# Mutating a minibinder against a bacterial PTS EIIA type-2 domain-containing protein

Target sequence: MLANQEEKWEKLKVLDFLDPASVVVDLAATHKRAALEELASLLEKSGKVRDAKATVDILLEREKLGSTGIGQGIAIPHAKTDQTTQVAAAFGLSRRGVQFDALDGEPVYIFFLLVAPPDAAGLHLKALARISRLLKDKFFRQSLRDVKDAVEVLKIIRDEDQY

Starting binder sequence: QRRKEREEEFREQYKAIERFFRNIQKYYISDGELSREERREFYRIFEEFLRQVRREFRRRRRRRRRRR

In silico complex, binder last:
């Protein structure tokens, strides 16, 4: 009898693909391209993508399909790219807000940028799902906006992503 | 008047979230690199997302009705 087996998918945690080195709490960007440049630069510096500029171009091409700024101050920029060999994320917090052309017309403060190679589309989508579920929680969003440093970001994600 | 404004805000947020998921679906379907099994799994993941979005809006409506 498998009645209580809730294992539907491989259990994926945000910190499995979000490296501490790819977290910033003080984004300087004021507009979409600059925000993507800062976030992609984190991935390049942490060794997750080969070329930040190429990654930004791919992310901007994806944005043409429709903004990845969901609304409620959050964006999950994402793209399929050969610039990476695995699913990788960067986190960014903007204190002042970014003009990101969000779908609700408001500024974005919380960014989870997510890239994956094209042949990992299933895992890429699972990562998107996990991030989206966390960010829909108002208290989680407020906690992230109140952090002082990257260590607090990682702690909040670890604590909330447990269950 | 204020009830109408809150209703419009809720609808705009719901539409934004729905557009976001539809654009994700369009993005991953169009590349042609997914196997048949991966496409089936992909659609299942998106359907779960859409159900979660609908459940969240239903919960928000119930919470607003219960408040005085």
């Amino acid at each position: 009898m498998l009645a209580n087996q809730e294992e539907k998918w491989e259990k994926l945690k945000v910190l499995d693909f979000l490296d501490p080195a790819s977290v910033v709490v003080d984004l300087a960007a004021t507009h979409k391209r600059a925000a993507l440049e800062e976030l992609a630069s984190l991935l390049e510096k942490s060794g997750k993508v080969r070329d930040a500029k190429a990654t930004v171009d791919i992310l901007l091409e994806r944005e043409k399909l429709g903004s990845t700024g969901i609304g409620q101050g959050i964006a999950i920029p994402h793209a399929k790219t050969d610039q990476t060999t695995q699913v990788a994320a960067a986190f960014g917090l903007s204190r002042r807000g970014v003009q990101f052309d969000a779908l609700d017309g408001e500024p974005v403060y919380i960014f989870f940028l997510l890239v994956a190679p094209p042949d990992a589309a299933g895992l890429h989508l699972k990562a998107l799902a996990r991030i989206s579920r966390l960010l829909k929680d108002k208290f989680f969003r407020q906690s992230l906006r109140d952090v002082k440093d990257a260590v607090e970001v990682l702690k909040i994600i670890r604590d909330e992503d447990q269950y | 008047q204020r009830r109408k404004e809150r209703e419009e805000e809720f609808r705009e947020q719901y539409k934004a979230i729905e557009r976001f998921f539809r654009n994700i679906q369009k993005y991953y379907i169009s590349d042609g690199e997914l196997s048949r099994e991966e496409r089936r799994e992909f659609y299942r993941i998106f359907e779960e997302f859409l159900r979660q979005v609908r459940r969240e809006f239903r919960r928000r409506r119930r919470r607003r009705r219960r408040r005085r």

All structures and binding outcomes here were computed, not measured.

## N23D

Binder N23, in helix 1, only grazed target R62, L65 and G66. The predictions suggested that N23D likely left complex formation unaffected. D23 rested against target L65, but its charge brought no evident benefit despite the nearby arginine. The starting design remained the template, the best design so far and the basis for the next variant.

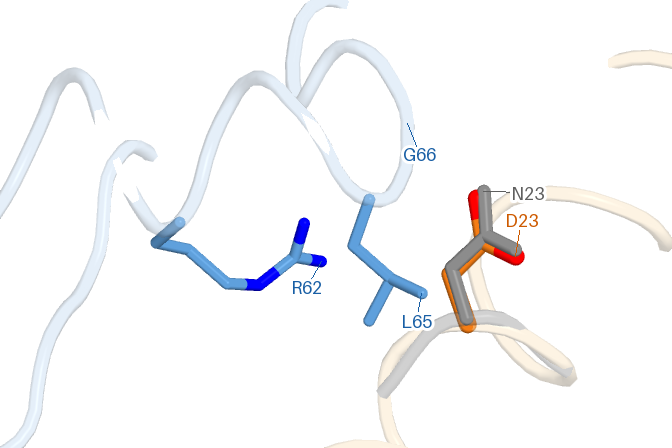
N23D beside target R62, L65 and G66, with the old side chain gray, the new one orange and target residues blue. In every panel, a dashed line is a polar contact in that particular model; a bond that most other predictions lack is treated as absent in the text.

## Q13A

Binder Q13, in helix 1, lay against target Q72. Carrying Q13A, the modelled complex appeared about as stable as with the template. Alanine scarcely reached target Q72, suggesting that this contact contributed little. The mutation was not kept.

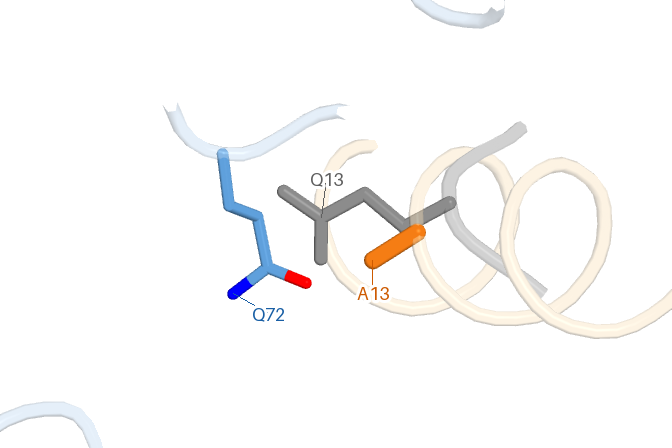
Q13A beside target Q72.

## F20V + L34I

Binder F20, in helix 1, nestled among target T68, I70, I76 and H78, while L34 in the binder's loop touched target A121. In predicted binding, this variant was impaired.

V20 kept target I70 and reached L103 but lost T68, I76 and H78. Binder I34 touched target A121 and L125, and contacts shifted elsewhere. Valine was probably too small to replace the ring, although the two mutations were not separated. Neither was kept.

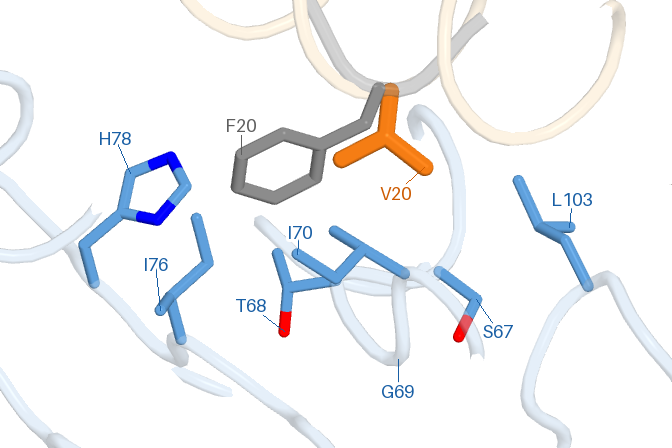
F20V among target T68, I70, I76, H78 and L103.

## E41D + F46V + E56A

In binder helix 2, E41 formed a salt bridge with target K126, F46 had no lasting target contact, and E56 grazed target K136. Versus the template, the variant was predicted to bind about equally well.

The shorter D41 lost the bridge and only brushed target W9, while binder V46 and A56 had no stable partners. The bridge therefore seemed dispensable, as ion pairs exposed to water often are. The template stayed.

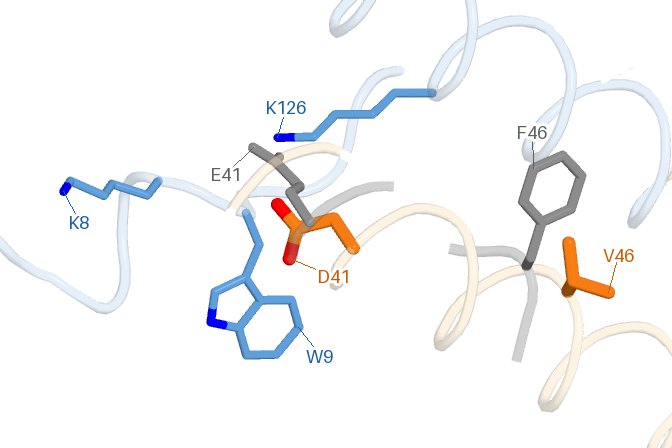
E41D and F46V with target K8, W9 and K126, the old binder superimposed on the new pose.

## I17T + Y27W + F42A + I45E

Binder Y27, in helix 1, lay against target R62, L65, H78, A79 and K80 and hydrogen-bonded with K80. Binder I17 grazed target I70 and Q72. In helix 2, F42 touched target L125, and I45 brushed target L125 and K126. The computed interaction lost a great deal of strength against the template.

No reliable bound arrangement emerged. Tryptophan may have crowded the tyrosine's site while the other mutations removed hydrophobic surface, but no single cause could be assigned. All were discarded.

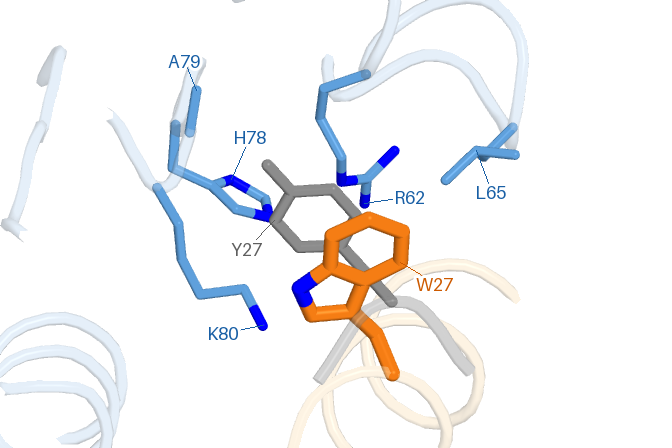
Y27W with target R62, L65, H78, A79 and K80.

## Y28F

Binder Y28, in helix 1, contacted target K80, H124 and L128, with a hydrogen bond to H124. The prediction for Y28F was a probable gain in affinity.

F28 gave up the hydrogen bond but kept those neighbors and added target H78 and L125. Elsewhere, binder A16 reached target D104, and binder E48 reached target K136. Burying a hydroxyl costs it its contacts with water, so this leucine-lined patch probably suited a fully nonpolar ring better. Y28F entered the template.

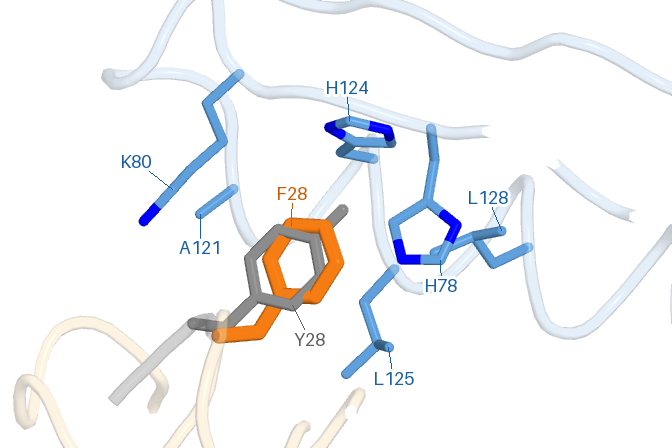
Y28F among target H78, K80, A121, H124, L125 and L128.

## A16N + K26E + E33S + I45Q

In binder helix 1, A16 touched target L103 and D104, and K26 touched target L65. The binder's loop residue E33 grazed target P118 and A121, and I45 in helix 2 met target A129. Together, the mutations were predicted to favor complex formation.

N16 kept only target L103, binder E26 and Q45 kept their partners, and S33 also brushed target K80. Binder E38 gained target G122, and binder Q52 hydrogen-bonded to target K136 as E48 lost contact with it. Small adjustments along helix 2 may have helped, but no mutation could be credited alone. All four were carried forward.

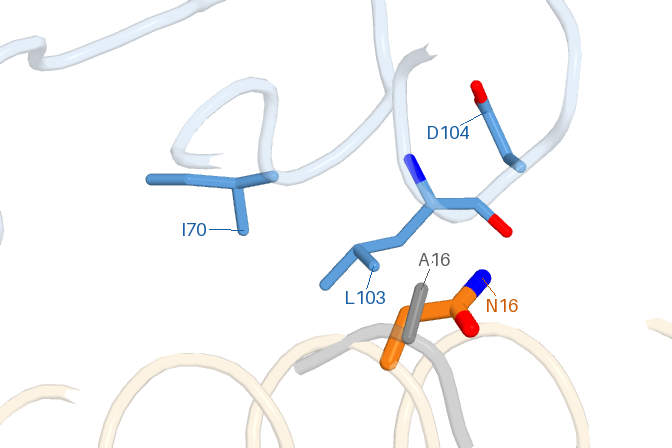
A16N near target I70, L103 and D104.

## I24L + F28H

In binder helix 1, I24 touched target H78, and F28 sat among target H78, K80, A121, H124, L125 and L128. With I24L + F28H, the modelled complex appeared far less stable than with the template.

The binder could not be placed with confidence. Polar histidine plausibly suited the leucine-lined patch poorly, though the altered branching at binder position 24 may also have mattered. The pair was dropped.

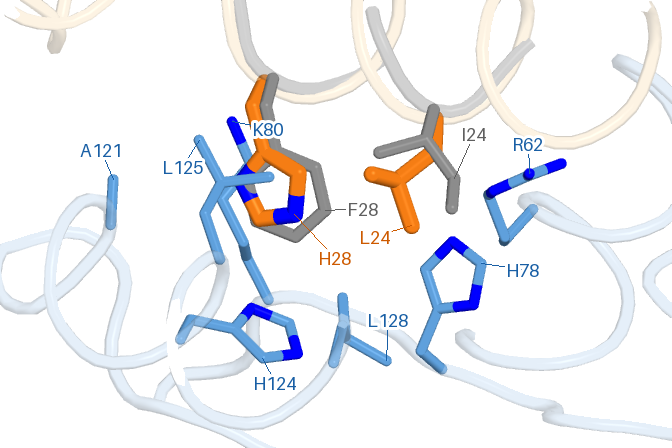
F28H and I24L with target R62, H78, K80, H124, L125 and L128.

## F28V + L34F + E38D + F42Q

Binder F28 occupied the patch around target H124, L125 and L128. Binder L34, E38 and F42 touched target A121, G122 and L125, respectively, on the same target helix. Predicted binding was severely impaired.

No dependable pose was obtained. Losing two aromatic rings while enlarging a loop residue may have disrupted the hydrophobic cover over that helix. The template was retained.

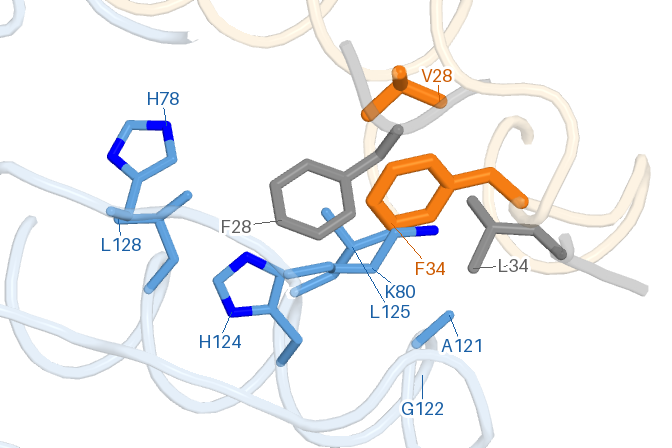
F28V and L34F with target H78, K80, A121, G122, H124, L125 and L128.

## K4E + N23D + I29S + F57Y

Binder N23 now touched target L65, whereas binder K4 and I29 in helix 1 and F57 in helix 2 made no persistent target contact. This variant was expected to bind about as well as the template.

D23 kept target L65, and the other new residues stayed off the interface, which probably explained their tolerance. Binder I24 gained target L128, while Q52 lost its hydrogen bond to target K136. Nothing was carried forward.

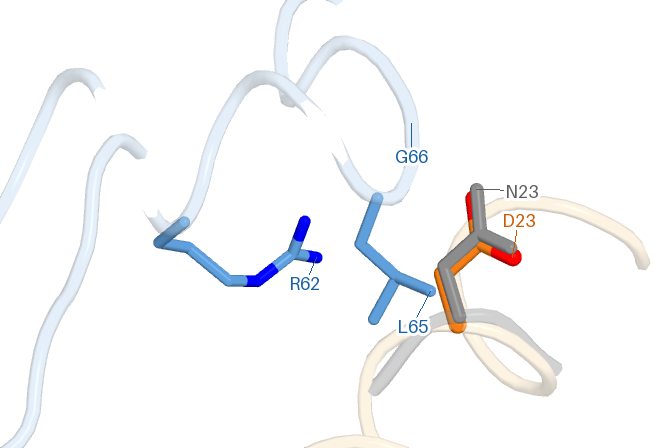
N23D near target R62, L65 and G66.

## R11L + E38D

Binder R11, in helix 1, had no regular target partner, and E38, in helix 2, rested on target G122. The computed interaction roughly kept the strength of the template. Binder L11 remained out of contact and D38 still reached target G122, so the shorter acid apparently sufficed. The template did not change.

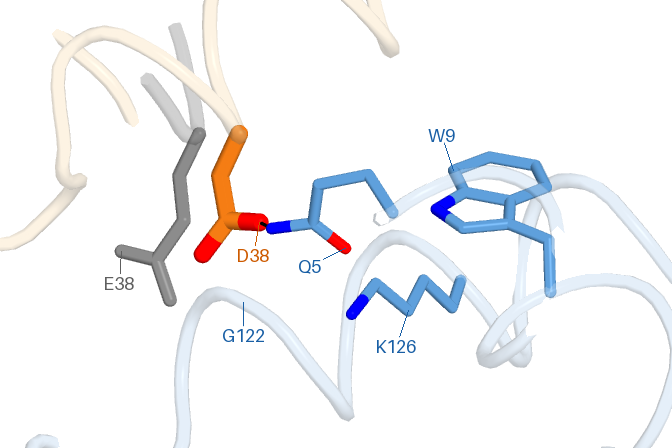
E38D near target Q5, W9, G122 and K126.

## F49I + R60E

In binder helix 2, F49 lay against target S132, R133 and K136, while binder R60 made no lasting contact. The prediction pointed to a probable gain in affinity.

I49 only brushed target A129, S132, R133 and K136, and binder E60 stayed clear, so the contacts did not explain the gain. Reducing the binder's positive charge may have eased its approach to this basic target helix. Both mutations joined the template.

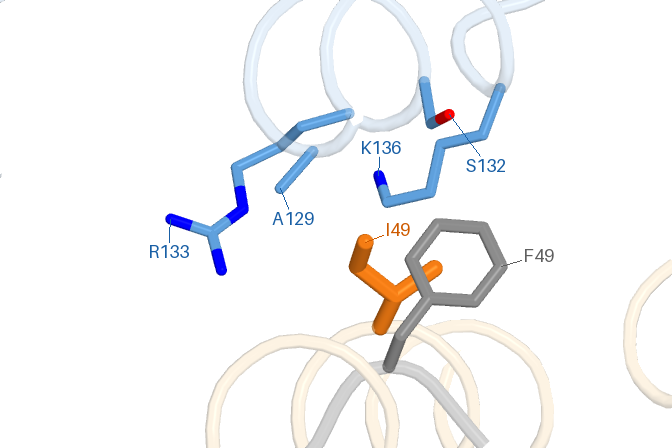
F49I beside target A129, S132, R133 and K136.

## F20H + E38Y

Binder F20 contacted target T68, I70, I76 and H78, and binder E38 touched target W9 and G122. The pair was predicted to strongly disfavor complex formation.

H20 hydrogen-bonded to target S132 but kept only I70 of its former partners. Binder Y38 preserved both contacts, and binder N23 lost target L65. Lost nonpolar packing at position 20 seemed the likelier cause, although the tyrosine could have contributed. Neither mutation was kept.

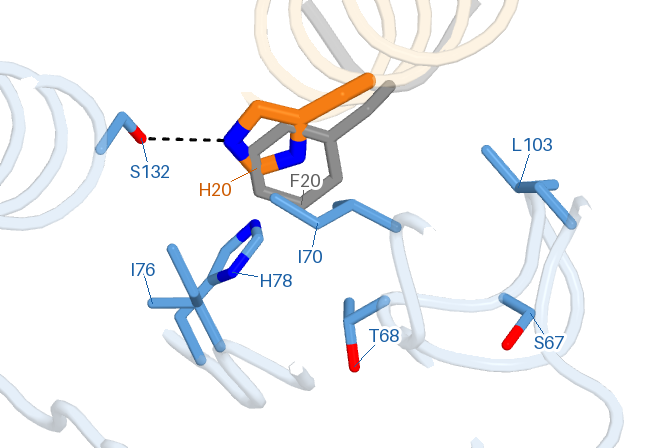
F20H among target T68, I70, I76, H78 and S132.

## F20Q

This mutation alone replaced the binder ring lying against target T68, I70, I76 and H78. Carrying F20Q, the modelled complex appeared less stable than with the template.

Like histidine, Q20 retained target I70 and hydrogen-bonded to target S132. Binder S33 gained a hydrogen bond to target K80, while N23 lost target L65. Valine, histidine and glutamine all surrendered the same contacts, suggesting that this site preferred a large nonpolar ring to extra hydrogen bonds. F20 stayed.

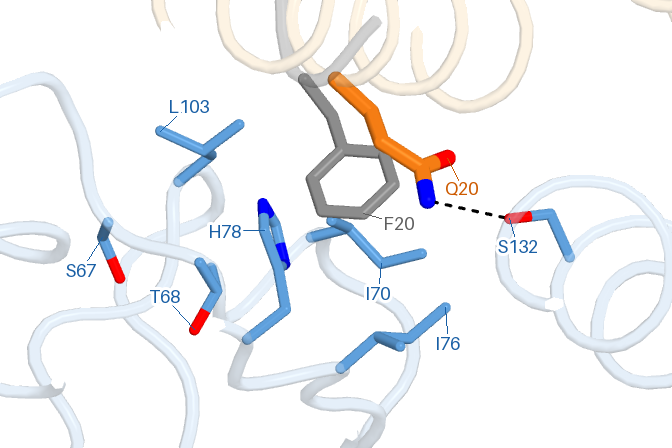
F20Q among target T68, I70, I76, H78 and S132.

## R6L + N23D + I24T

In binder helix 1, R6 had no stable target contact, N23 touched target L65, and I24 touched target H78. In predicted binding, the variant was essentially unchanged.

Binder L6 stayed off the interface, D23 kept target L65, and T24 kept target H78 while hydrogen-bonding to target R62. That bond may have offset threonine's smaller hydrophobic surface. The variant was not adopted.

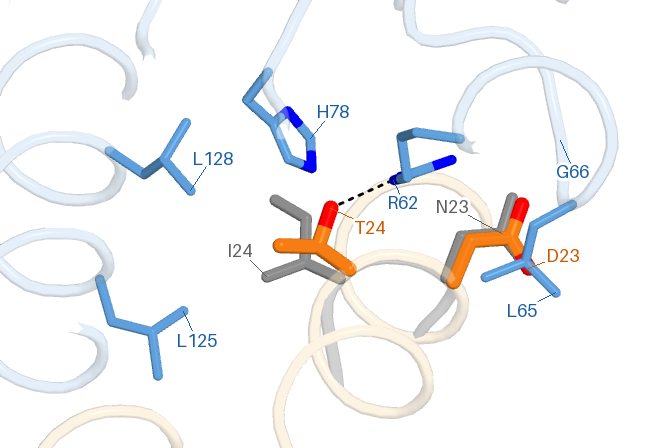
I24T and N23D with target R62, L65, G66, H78, L125 and L128.

## R6L + I17L + N23D

Along binder helix 1, R6 lacked a target partner, I17 grazed target I70, and N23 touched target L65. Versus the template, this variant was predicted to bind better.

The mutated positions kept the same contacts, offering little explanation, although binder V53 newly reached target K136. I17L may have subtly shifted the helices, since the other two mutations had appeared before without benefit, but it was never tested alone. All three entered the template.

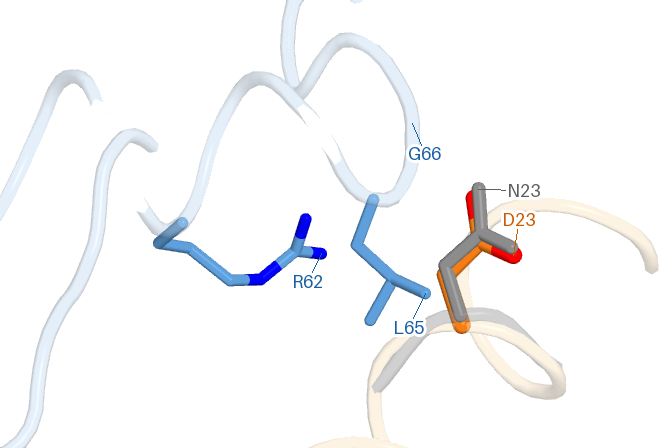
N23D beside target R62, L65 and G66.

## Q52D

Binder Q52, in helix 2, rested against target K136. With Q52D, the computed interaction stayed about as strong as the template's. D52 exchanged that contact for a salt bridge with target R133, apparently an even trade, and was not kept.

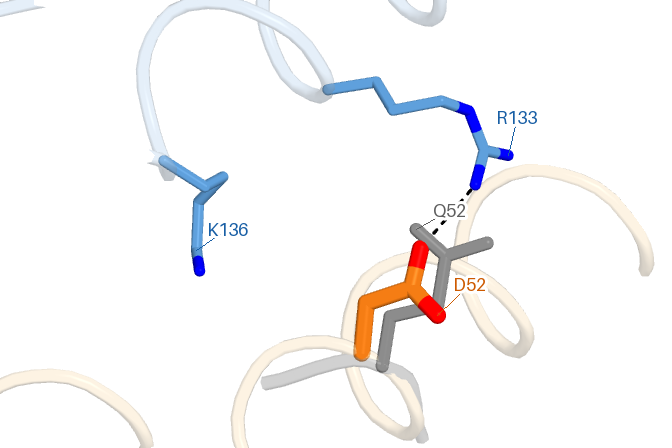
Q52D near target R133 and K136.

## What this target wants from a binder

The best design combined R6L + A16N + I17L + N23D + K26E + Y28F + E33S + I45Q + F49I + R60E. It was predicted to bind far better than the start, with a confidently modelled interface.

Final binder sequence: QRRKELEEEFREQYKNLERFFRDIQEYFISDGSLSREERREFYRQFEEILRQVRREFRRERRRRRRRR

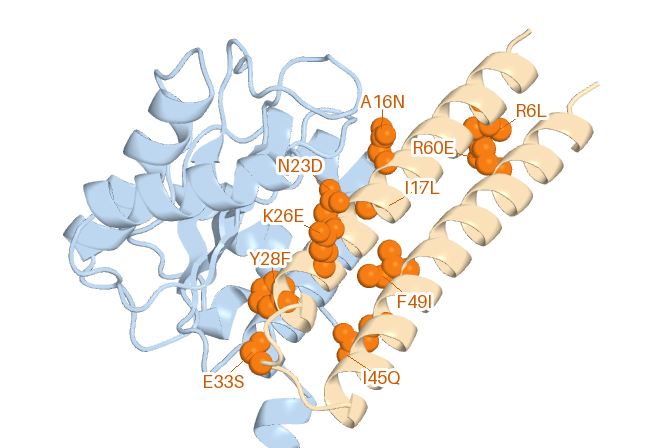
The final complex, with the target pale blue, the binder pale orange and side chains differing from the start as orange spheres.

The predictions favored an aromatic face on binder helix 1. Phenylalanine at position 20 covered target T68, I70, I76 and H78. Tyrosine at 27 spanned target R62, L65 and H78 to K80, though it was never mutated alone. At 28, facing target H124, L125 and L128, phenylalanine outperformed tyrosine.

Around this core, hydrophobic binder L34 and F42 covered target L125, and binder D31 paired with target K80. Along target A129, S132, R133 and K136, the favored design offered binder Q45, F46, I49, Q52 and V53, whose individual contributions remained uncertain. Binder positions 13, 23, 41 and 52 tolerated the substitutions tried, and the salt bridges lost or gained on helix 2 made little predicted difference.

The predictions argued against small or polar residues at binder position 20, and against combinations that disturbed Y27, F28 or F42. At the center of this interface, they favored nonpolar packing over additional hydrogen bonds.